Scientist: The target is a DRTGG domain-containing protein from a Spirochaetaceae bacterium: MTVEEIVKIVNGSIVTSTDISHNHAVSYGFASDLMSDVLTVTADQVLLITGLSNAQTVRTAMMSDIHVVLFGRNKKVTAEMRSLAEQNEIVLLSTAYSVFRAAGELYRAGLKPIF

The starting nanobody, numbered sequentially along its chain, is: QVQLVESGGGLVQAGDSLRLSCAASGRTFSNYADGWFRQALGKEREFVAVIIPEIDETYYTDSVKGRFTISRDNAKNTVYLQMNSLKPEDTAVYYCARGVVRRGFNFYEPSKYDYWGQGTQVTVSS

Predicted structure:
Amino acid sequence: MTVEEIVKIVNGSIVTSTDISHNHAVSYGFASDLMSDVLTVTADQVLLITGLSNAQTVRTAMMSDIHVVLFGRNKKVTAEMRSLAEQNEIVLLSTAYSVFRAAGELYRAGLKPIF
Amino acid sequence: QVQLVESGGGLVQAGDSLRLSCAASGRTFSNYADGWFRQALGKEREFVAVIIPEIDETYYTDSVKGRFTISRDNAKNTVYLQMNSLKPEDTAVYYCARGVVRRGFNFYEPSKYDYWGQGTQVTVSS
């Protein structure tokens, strides 16, 4: 599933530079606001779906080798978050959908669960 | 290459407080977790608390929530466990541990921690 497909399915937007968006595709979804659970994920090509929009989430993605993060409920993405994500080849996405709706629509579209 | 030394254990009465210290020396890492584990007589080592500075998070086992506080002094390279309202059930040898945070890290698993202190005894009498 490409970044463009994700954005279309969740009626979202890319909030980082679009130059890095086509470098990453995902096969799995993981929805969590608990960063210690995100750290336990070992799969590649993971989309993180979360309501926790802060620099800590971006750092957790870096440590977990997660390159695509979707924030629900139009949570603010700060300049610090964008800069950190772009420096580390991480695409940040935003949607008005709740985490549950975003995850459900992506699951229905074929995104696979990890656990 | 990292050495961890606990101090501050002792014998106290139920309801008392203690502060454990864990002084770290040797090589520093940018992505690490500092944890406290405890082992009561005849039991397996169990998770107590962790601080993960890179993501600015702390976690506690349920039985100590609201009573114990983990903190860190970066200037002294020291981790603390403030233990308030101690109960006899808190009696154990307390260990500090440090692990590198990477993909697959699980803070409540002792096997994920690379460095361990020698332990300090905490005994809480009724």
């Amino acid at each position: 599933m490409t970044v463009e497909e994700i954005v279309k399915i969740v009626n979202g937007s890319i909030v980082t530079s679009t130059d890095i968006s086509h470098n990453h595709a995902v096969s799995y979804g993981f929805a969590s606001d608990l960063m210690s659970d995100v750290l336990t994920v070992t799969a590649d090509q993971v989309l993180l779906i979360t309501g926790l929009s802060n620099a800590q989430t971006v750092r957790t993605a870096m440590m977990s080798d997660i390159h695509v993060v979707l924030f629900g409920r139009n949570k603010k993405v700060t300049a610090e978050m964008r800069s950190l994500a772009e420096q580390n080849e991480i695409v940040l996405l935003s949607t008005a959908y709740s985490v549950f709706r975003a995850a459900g629509e992506l699951y229905r579209a074929g995104l696979k669960p990890i656990f | 290459q990292v050495q961890l030394v606990e101090s501050g254990g002792g014998l106290v009465q139920a309801g008392d407080s203690l502060r454990l210290s864990c002084a770290a020396s040797g090589r520093t890492f940018s992505n690490y977790a500092d944890g406290w584990f405890r082992q009561a007589l005849g039991k397996e080592r169990e998770f107590v608390a962790v601080i993960i500075p890179e993501i600015d998070e702390t976690y506690y086992t349920d039985s100590v929530k609201g009573r114990f506080t983990i903190s860190r002094d970066n200037a002294k390279n020291t981790v603390y466990l403030q233990m308030n309202s101690l109960k006899p059930e808190d009696t154990a040898v307390y260990y500090c541990a440090r692990g590198v945070v990477r993909r697959g890290f699980n803070f409540y698993e002792p096997s994920k921690y690379d460095y361990w202190g020698q332990g300090t005894q905490v005994t809480v009498s009724s």

Colleague: All the structures and binding effects we discuss are computed, with none measured.

Scientist: What does I55F/Y59D do to the nanobody?

Colleague: It is expected to be a weaker binder. In the starting CDR2, Ile55 rests against target Thr60, and Tyr59 against target Leu34 and Ser36. The variant cannot be placed reliably, so we can't tell whether the bulkier ring or the new negative charge is responsible. The parent sequence stays.

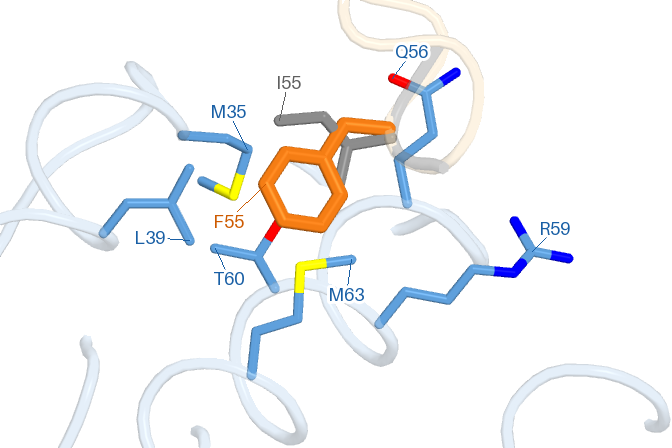
I55F near target Met35, Leu39 and Thr60, with the old side chain gray, the new one orange and target residues blue. Dashes in these pictures mark polar contacts in a single prediction; the text counts only contacts that most of the models share.

Scientist: How about I52V/F105I?

Colleague: The modelled interaction gets weaker, and we drop both changes. Ile52 in CDR2 only grazes target Leu39, while Phe105 in CDR3 makes a backbone hydrogen bond with that residue. No dependable pose emerges. Isoleucine could in principle make the same bond, so the contacts leave the loss unexplained.

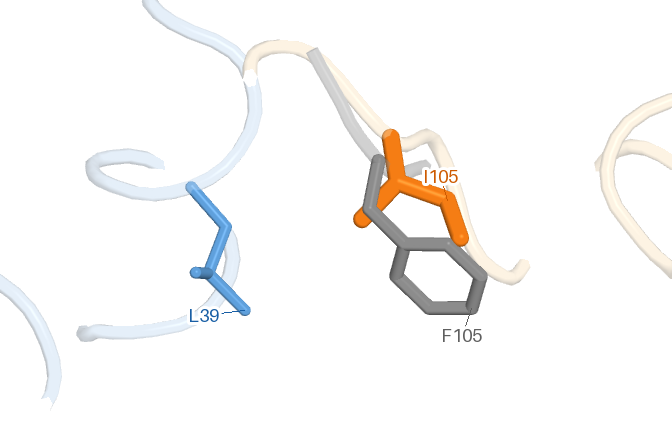
F105I beside target Leu39.

Scientist: And E54F by itself?

Colleague: The modelled interaction is about the same. Phe54 in CDR2 lies against target Arg59 and Met63, just as Glu54 does, although the binder's Val101 loses touch with Met63. The position seems to accept either an acid or an aromatic ring. We keep the parent sequence.

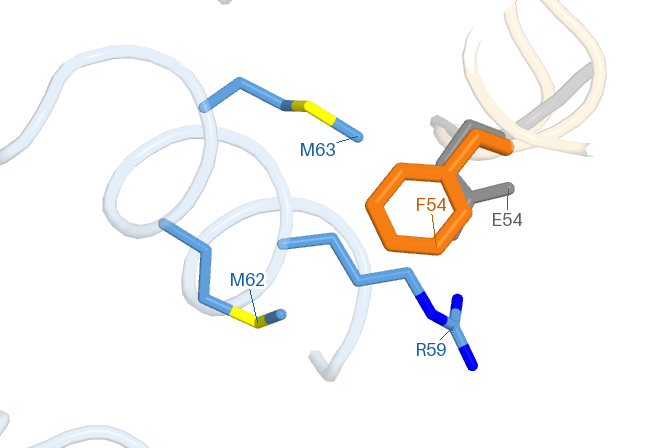
E54F with target Arg59, Met62 and Met63.

Scientist: What happens with I55E/D56V?

Colleague: This design is less likely to bind, by the model, and is set aside. A charge replaces the hydrophobic Ile55 that meets target Thr60, and valine replaces Asp56, which hardly reaches target Gln56. Burying a carboxylate may be costly, but without a trustworthy pose or separate changes, that is only an inference.

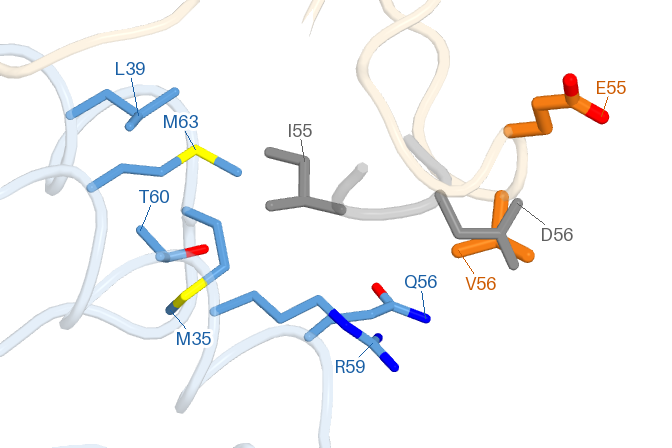
I55E/D56V near target Met35, Gln56 and Thr60.

Scientist: What about Y59R?

Colleague: The modelled interface improves. Tyrosine simply leans on target Leu34 and Ser36, whereas arginine keeps the Leu34 contact and hydrogen-bonds to Ser36. Nearby, the binder's Glu57 gains hydrogen bonds to the Ser36 side chain and the backbone of target Met35 and Ser36. Arginine's long stem and polar tip seem to suit this mixed surface, and may help orient Glu57. This becomes the parent sequence.

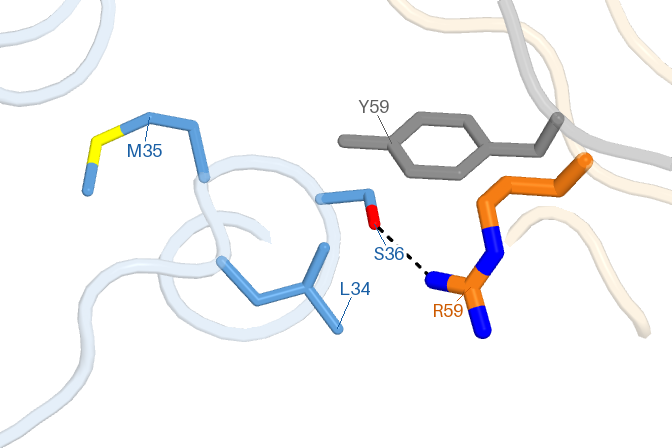
Y59R with target Leu34, Met35 and Ser36.

Scientist: From there, what does E54N/R103H give?

Colleague: It is expected to be a much weaker binder. In the current parent sequence, Glu54 forms a salt bridge with the target's Arg59. Arg103 in CDR3 forms salt bridges with target Asp44 and Asp65, and also lies against Thr42 and Ser64. Neutral asparagine and the shorter, mostly uncharged histidine are poor substitutes for such pairing, which may be why no reliable pose appears. Neither is kept.

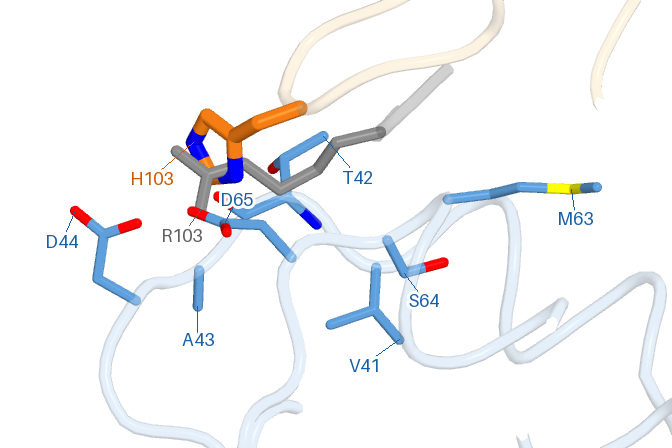
R103H near target Thr42, Asp44, Ser64 and Asp65.

Scientist: Suppose we take E54F/N106K.

Colleague: The modelled interaction gets stronger. Phe54 gives up the salt bridge to target Arg59 but retains a backbone hydrogen bond to it and still covers Met63. In CDR3, Lys106 touches target Thr40 as asparagine does, while the binder's Ile55 leaves Thr60. These contacts don't explain the gain. E54F alone makes little difference earlier, but that is before Y59R, so we can't credit lysine alone. Both changes enter the parent sequence.

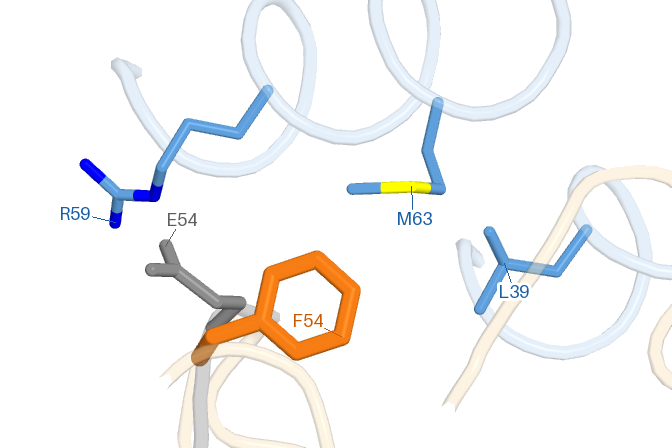
E54F with target Leu39, Arg59 and Met63.

Scientist: How does I55L/Y108W fare?

Colleague: It is more likely to bind, by the model. Ile55 by now sits on target Met35 and Ser36, and leucine extends that contact to Gln56. Trp108 in CDR3 settles against target Thr40, which tyrosine only brushes. The binder's Val101 also picks up target Met63, and Arg103 gains a hydrogen bond to the backbone of target Ser64, although Glu57 no longer rests against Met35. A closer fit is a plausible reason, with either change or both contributing. We carry both forward.

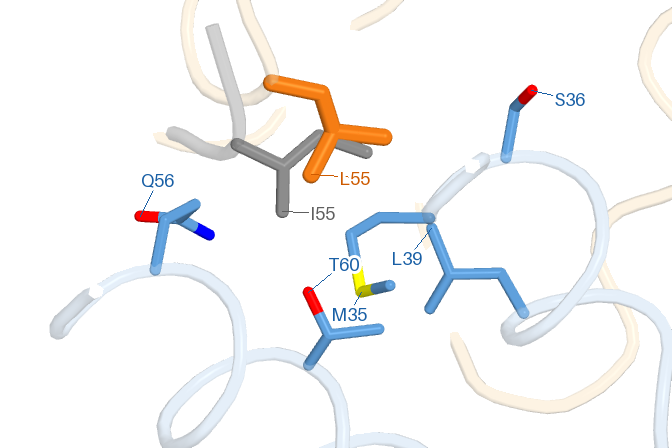
I55L with target Met35, Ser36 and Gln56.

Scientist: What is the effect of L55M/E57M?

Colleague: The modelled interface deteriorates sharply. Met55 shifts from target Met35 and Ser36 toward Arg59 and Thr60, with a backbone hydrogen bond to Gln56. Met57 touches target Ser36 and Leu39 but lacks glutamate's hydrogen bonds to Met35 and Ser36. Further away, the binder's Arg103 loses target Thr42, and its Asn31 loses Met63. New nonpolar contacts apparently don't compensate for the polar ones, so the parent sequence stands.

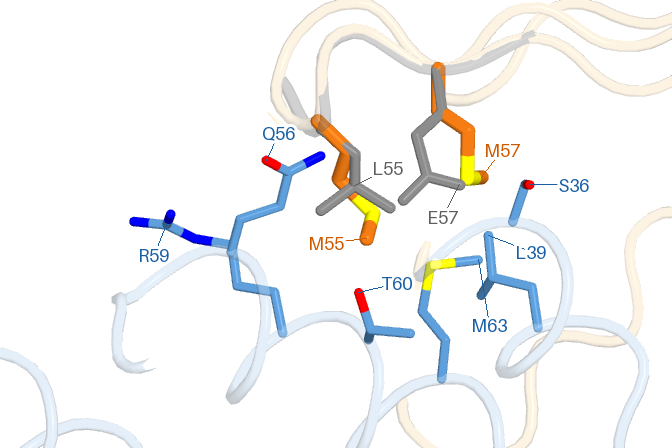
L55M/E57M with target Ser36, Leu39, Gln56, Arg59 and Thr60.

Scientist: And if the only change is R103Y?

Colleague: The design is far less likely to bind, by the model, and is discarded. Arg103 pairs with target Asp44 and Asp65 and hydrogen-bonds to the backbone of Thr42, Ala43 and Ser64. Tyrosine has neither the positive charge nor the several hydrogen-bond donors, and the variant has no convincing pose. Because this change stands alone, it points to arginine as an anchor, consistent with the histidine design.

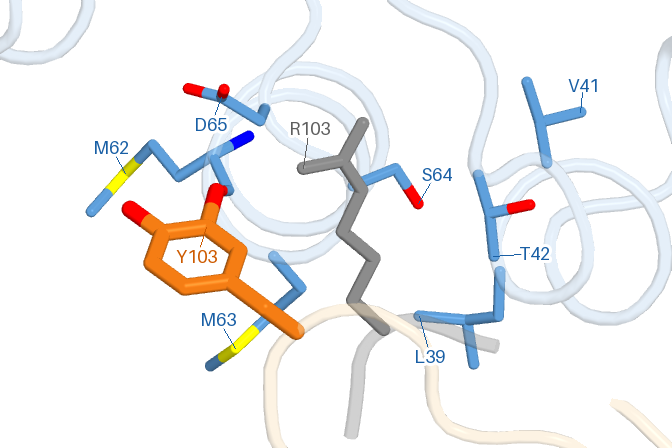
R103Y near target Thr42, Ser64 and Asp65.

Scientist: What does G104N do next door?

Colleague: The modelled interaction gets weaker. Asn104 keeps glycine's backbone hydrogen bond with target Leu39 and adds a contact with Thr42. However, the binder's Arg103 stops resting on Thr42 and loses its hydrogen bonds to the backbone of target Ala43 and Ser64. The added side chain probably crowds its neighbour or alters the loop's shape. Glycine stays.

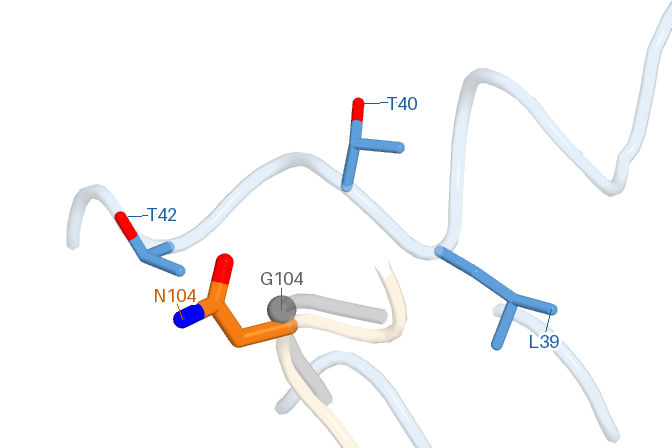
G104N with target Leu39, Thr40 and Thr42.

Scientist: How does F54N/L55I compare?

Colleague: It is expected to be a weaker binder than the parent sequence, which we retain. Asn54 makes a backbone hydrogen bond to target Arg59 but loses the ring's contact with Met63. Ile55 holds target Met35 and Ser36 and trades Gln56 for Leu39 and Thr60. Meanwhile, the binder's Arg103 loses its hydrogen bonds to the backbone of target Thr42, Ala43 and Ser64, gaining one to Met63. The CDR2 changes may therefore shift how CDR3 sits.

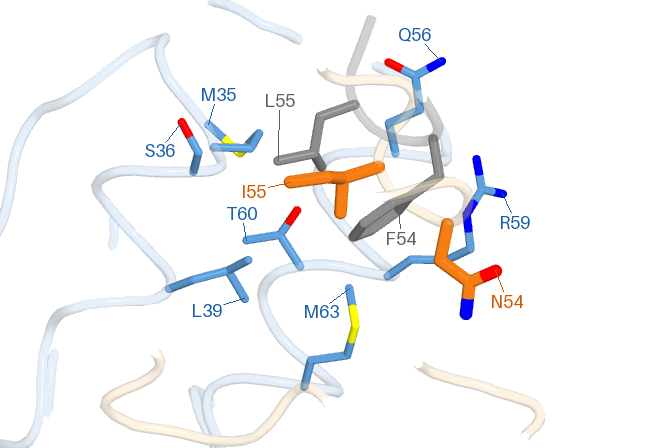
F54N/L55I with target Met35, Ser36, Arg59 and Met63.

Scientist: What about reversing a charge with E57K?

Colleague: The modelled interaction gets much weaker, and the variant can't be positioned with any certainty. Glu57 lies on target Leu34 and hydrogen-bonds to Ser36 and the Met35 and Ser36 backbone. Backbone NH groups need an acceptor, which neither lysine nor the earlier methionine supplies as a carboxylate does. Lysine may also repel the binder's own Arg59. We keep glutamate.

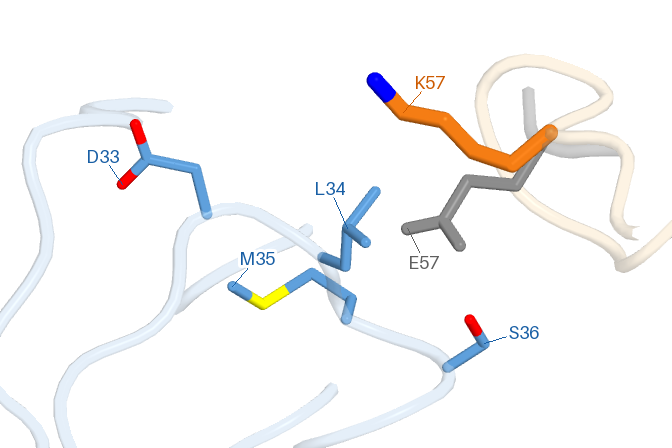
E57K near target Asp33, Leu34, Met35 and Ser36.

Scientist: What comes of N31D/F105H?

Colleague: The modelled interface deteriorates badly, so neither change stays. Asn31 in CDR1 sits against target Met63, which aspartate scarcely reaches. Phe105 only skims target Ser36, Leu39 and Thr40, and histidine still skims the latter two. Such small differences don't account for so large a loss. A charge beside methionine may be unfavorable, or phenylalanine may support the shape of CDR3.

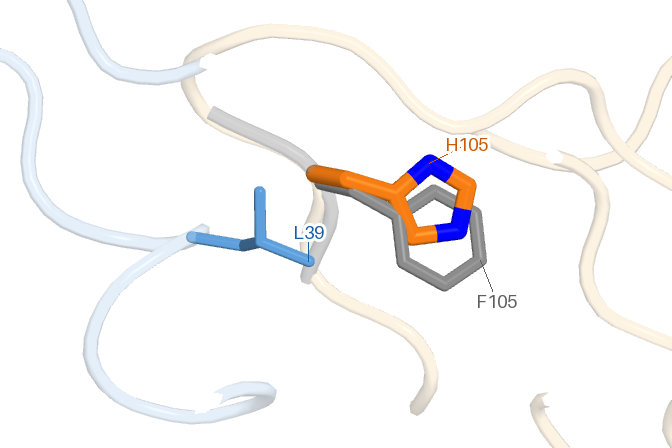
F105H beside target Leu39.

Scientist: And L55R/F105L?

Colleague: That design is expected to be a far weaker binder and is not adopted. Arginine puts a long, charged side chain where Leu55 fits against target Met35, Ser36 and Gln56, while leucine removes the lightly contacting ring at binder position 105. With no reliable pose, we can't divide the loss between them.

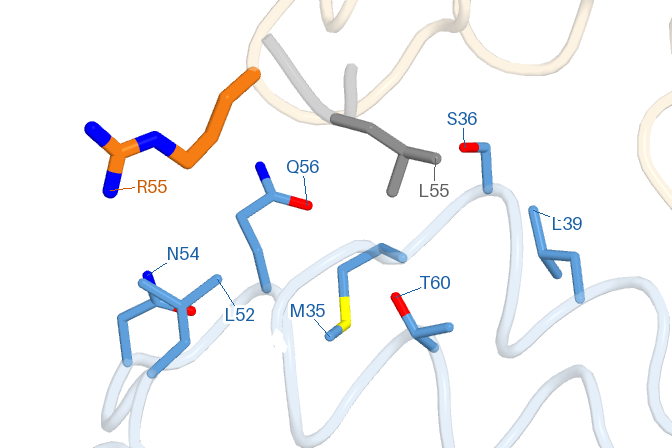
L55R near target Met35, Ser36, Leu39 and Gln56.

Scientist: Which design is best overall?

Colleague: The one carrying E54F/I55L/Y59R/N106K/Y108W. It is expected to be a much stronger binder than the starting nanobody, and its interface is predicted with confidence. Its sequence is: QVQLVESGGGLVQAGDSLRLSCAASGRTFSNYADGWFRQALGKEREFVAVIIPFLDETRYTDSVKGRFTISRDNAKNTVYLQMNSLKPEDTAVYYCARGVVRRGFKFWEPSKYDYWGQGTQVTVSS

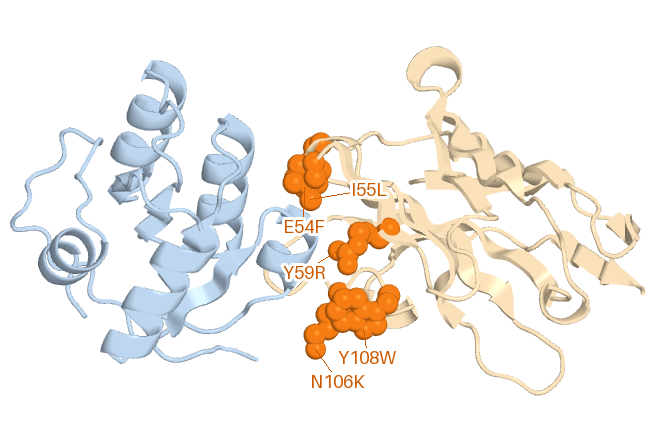
The whole final complex, with the target pale blue, the binder pale orange and side chains that differ from the start as orange spheres.

Scientist: So what does this target want from a binder?

Colleague: The predictions favor two polar anchors. One is Arg103, facing target Asp44, Asp65 and the nearby backbone, with a small Gly104 beside it bonding to Leu39. The other is Glu57, accepting hydrogen bonds at target Met35 and Ser36, alongside the binder's Arg59, which in the final model reaches target Ser36 and Asp37.

Between and around them, the predictions favor close packing: Leu55 on target Met35, Ser36 and Gln56; Asn31, Phe54 and Val101 on target Met63; Phe107 on target Ser36; and Lys106 and Trp108 on target Thr40. The gains involving binder positions 54, 55, 106 and 108 come in pairs, so their individual value is uncertain.

They disfavor replacing Arg103 or Glu57, or adding a side chain at 104. Charge at 55 and replacing Phe105 also look risky, though those changes never appear alone. An extra contact seems of little use if it disturbs an anchor.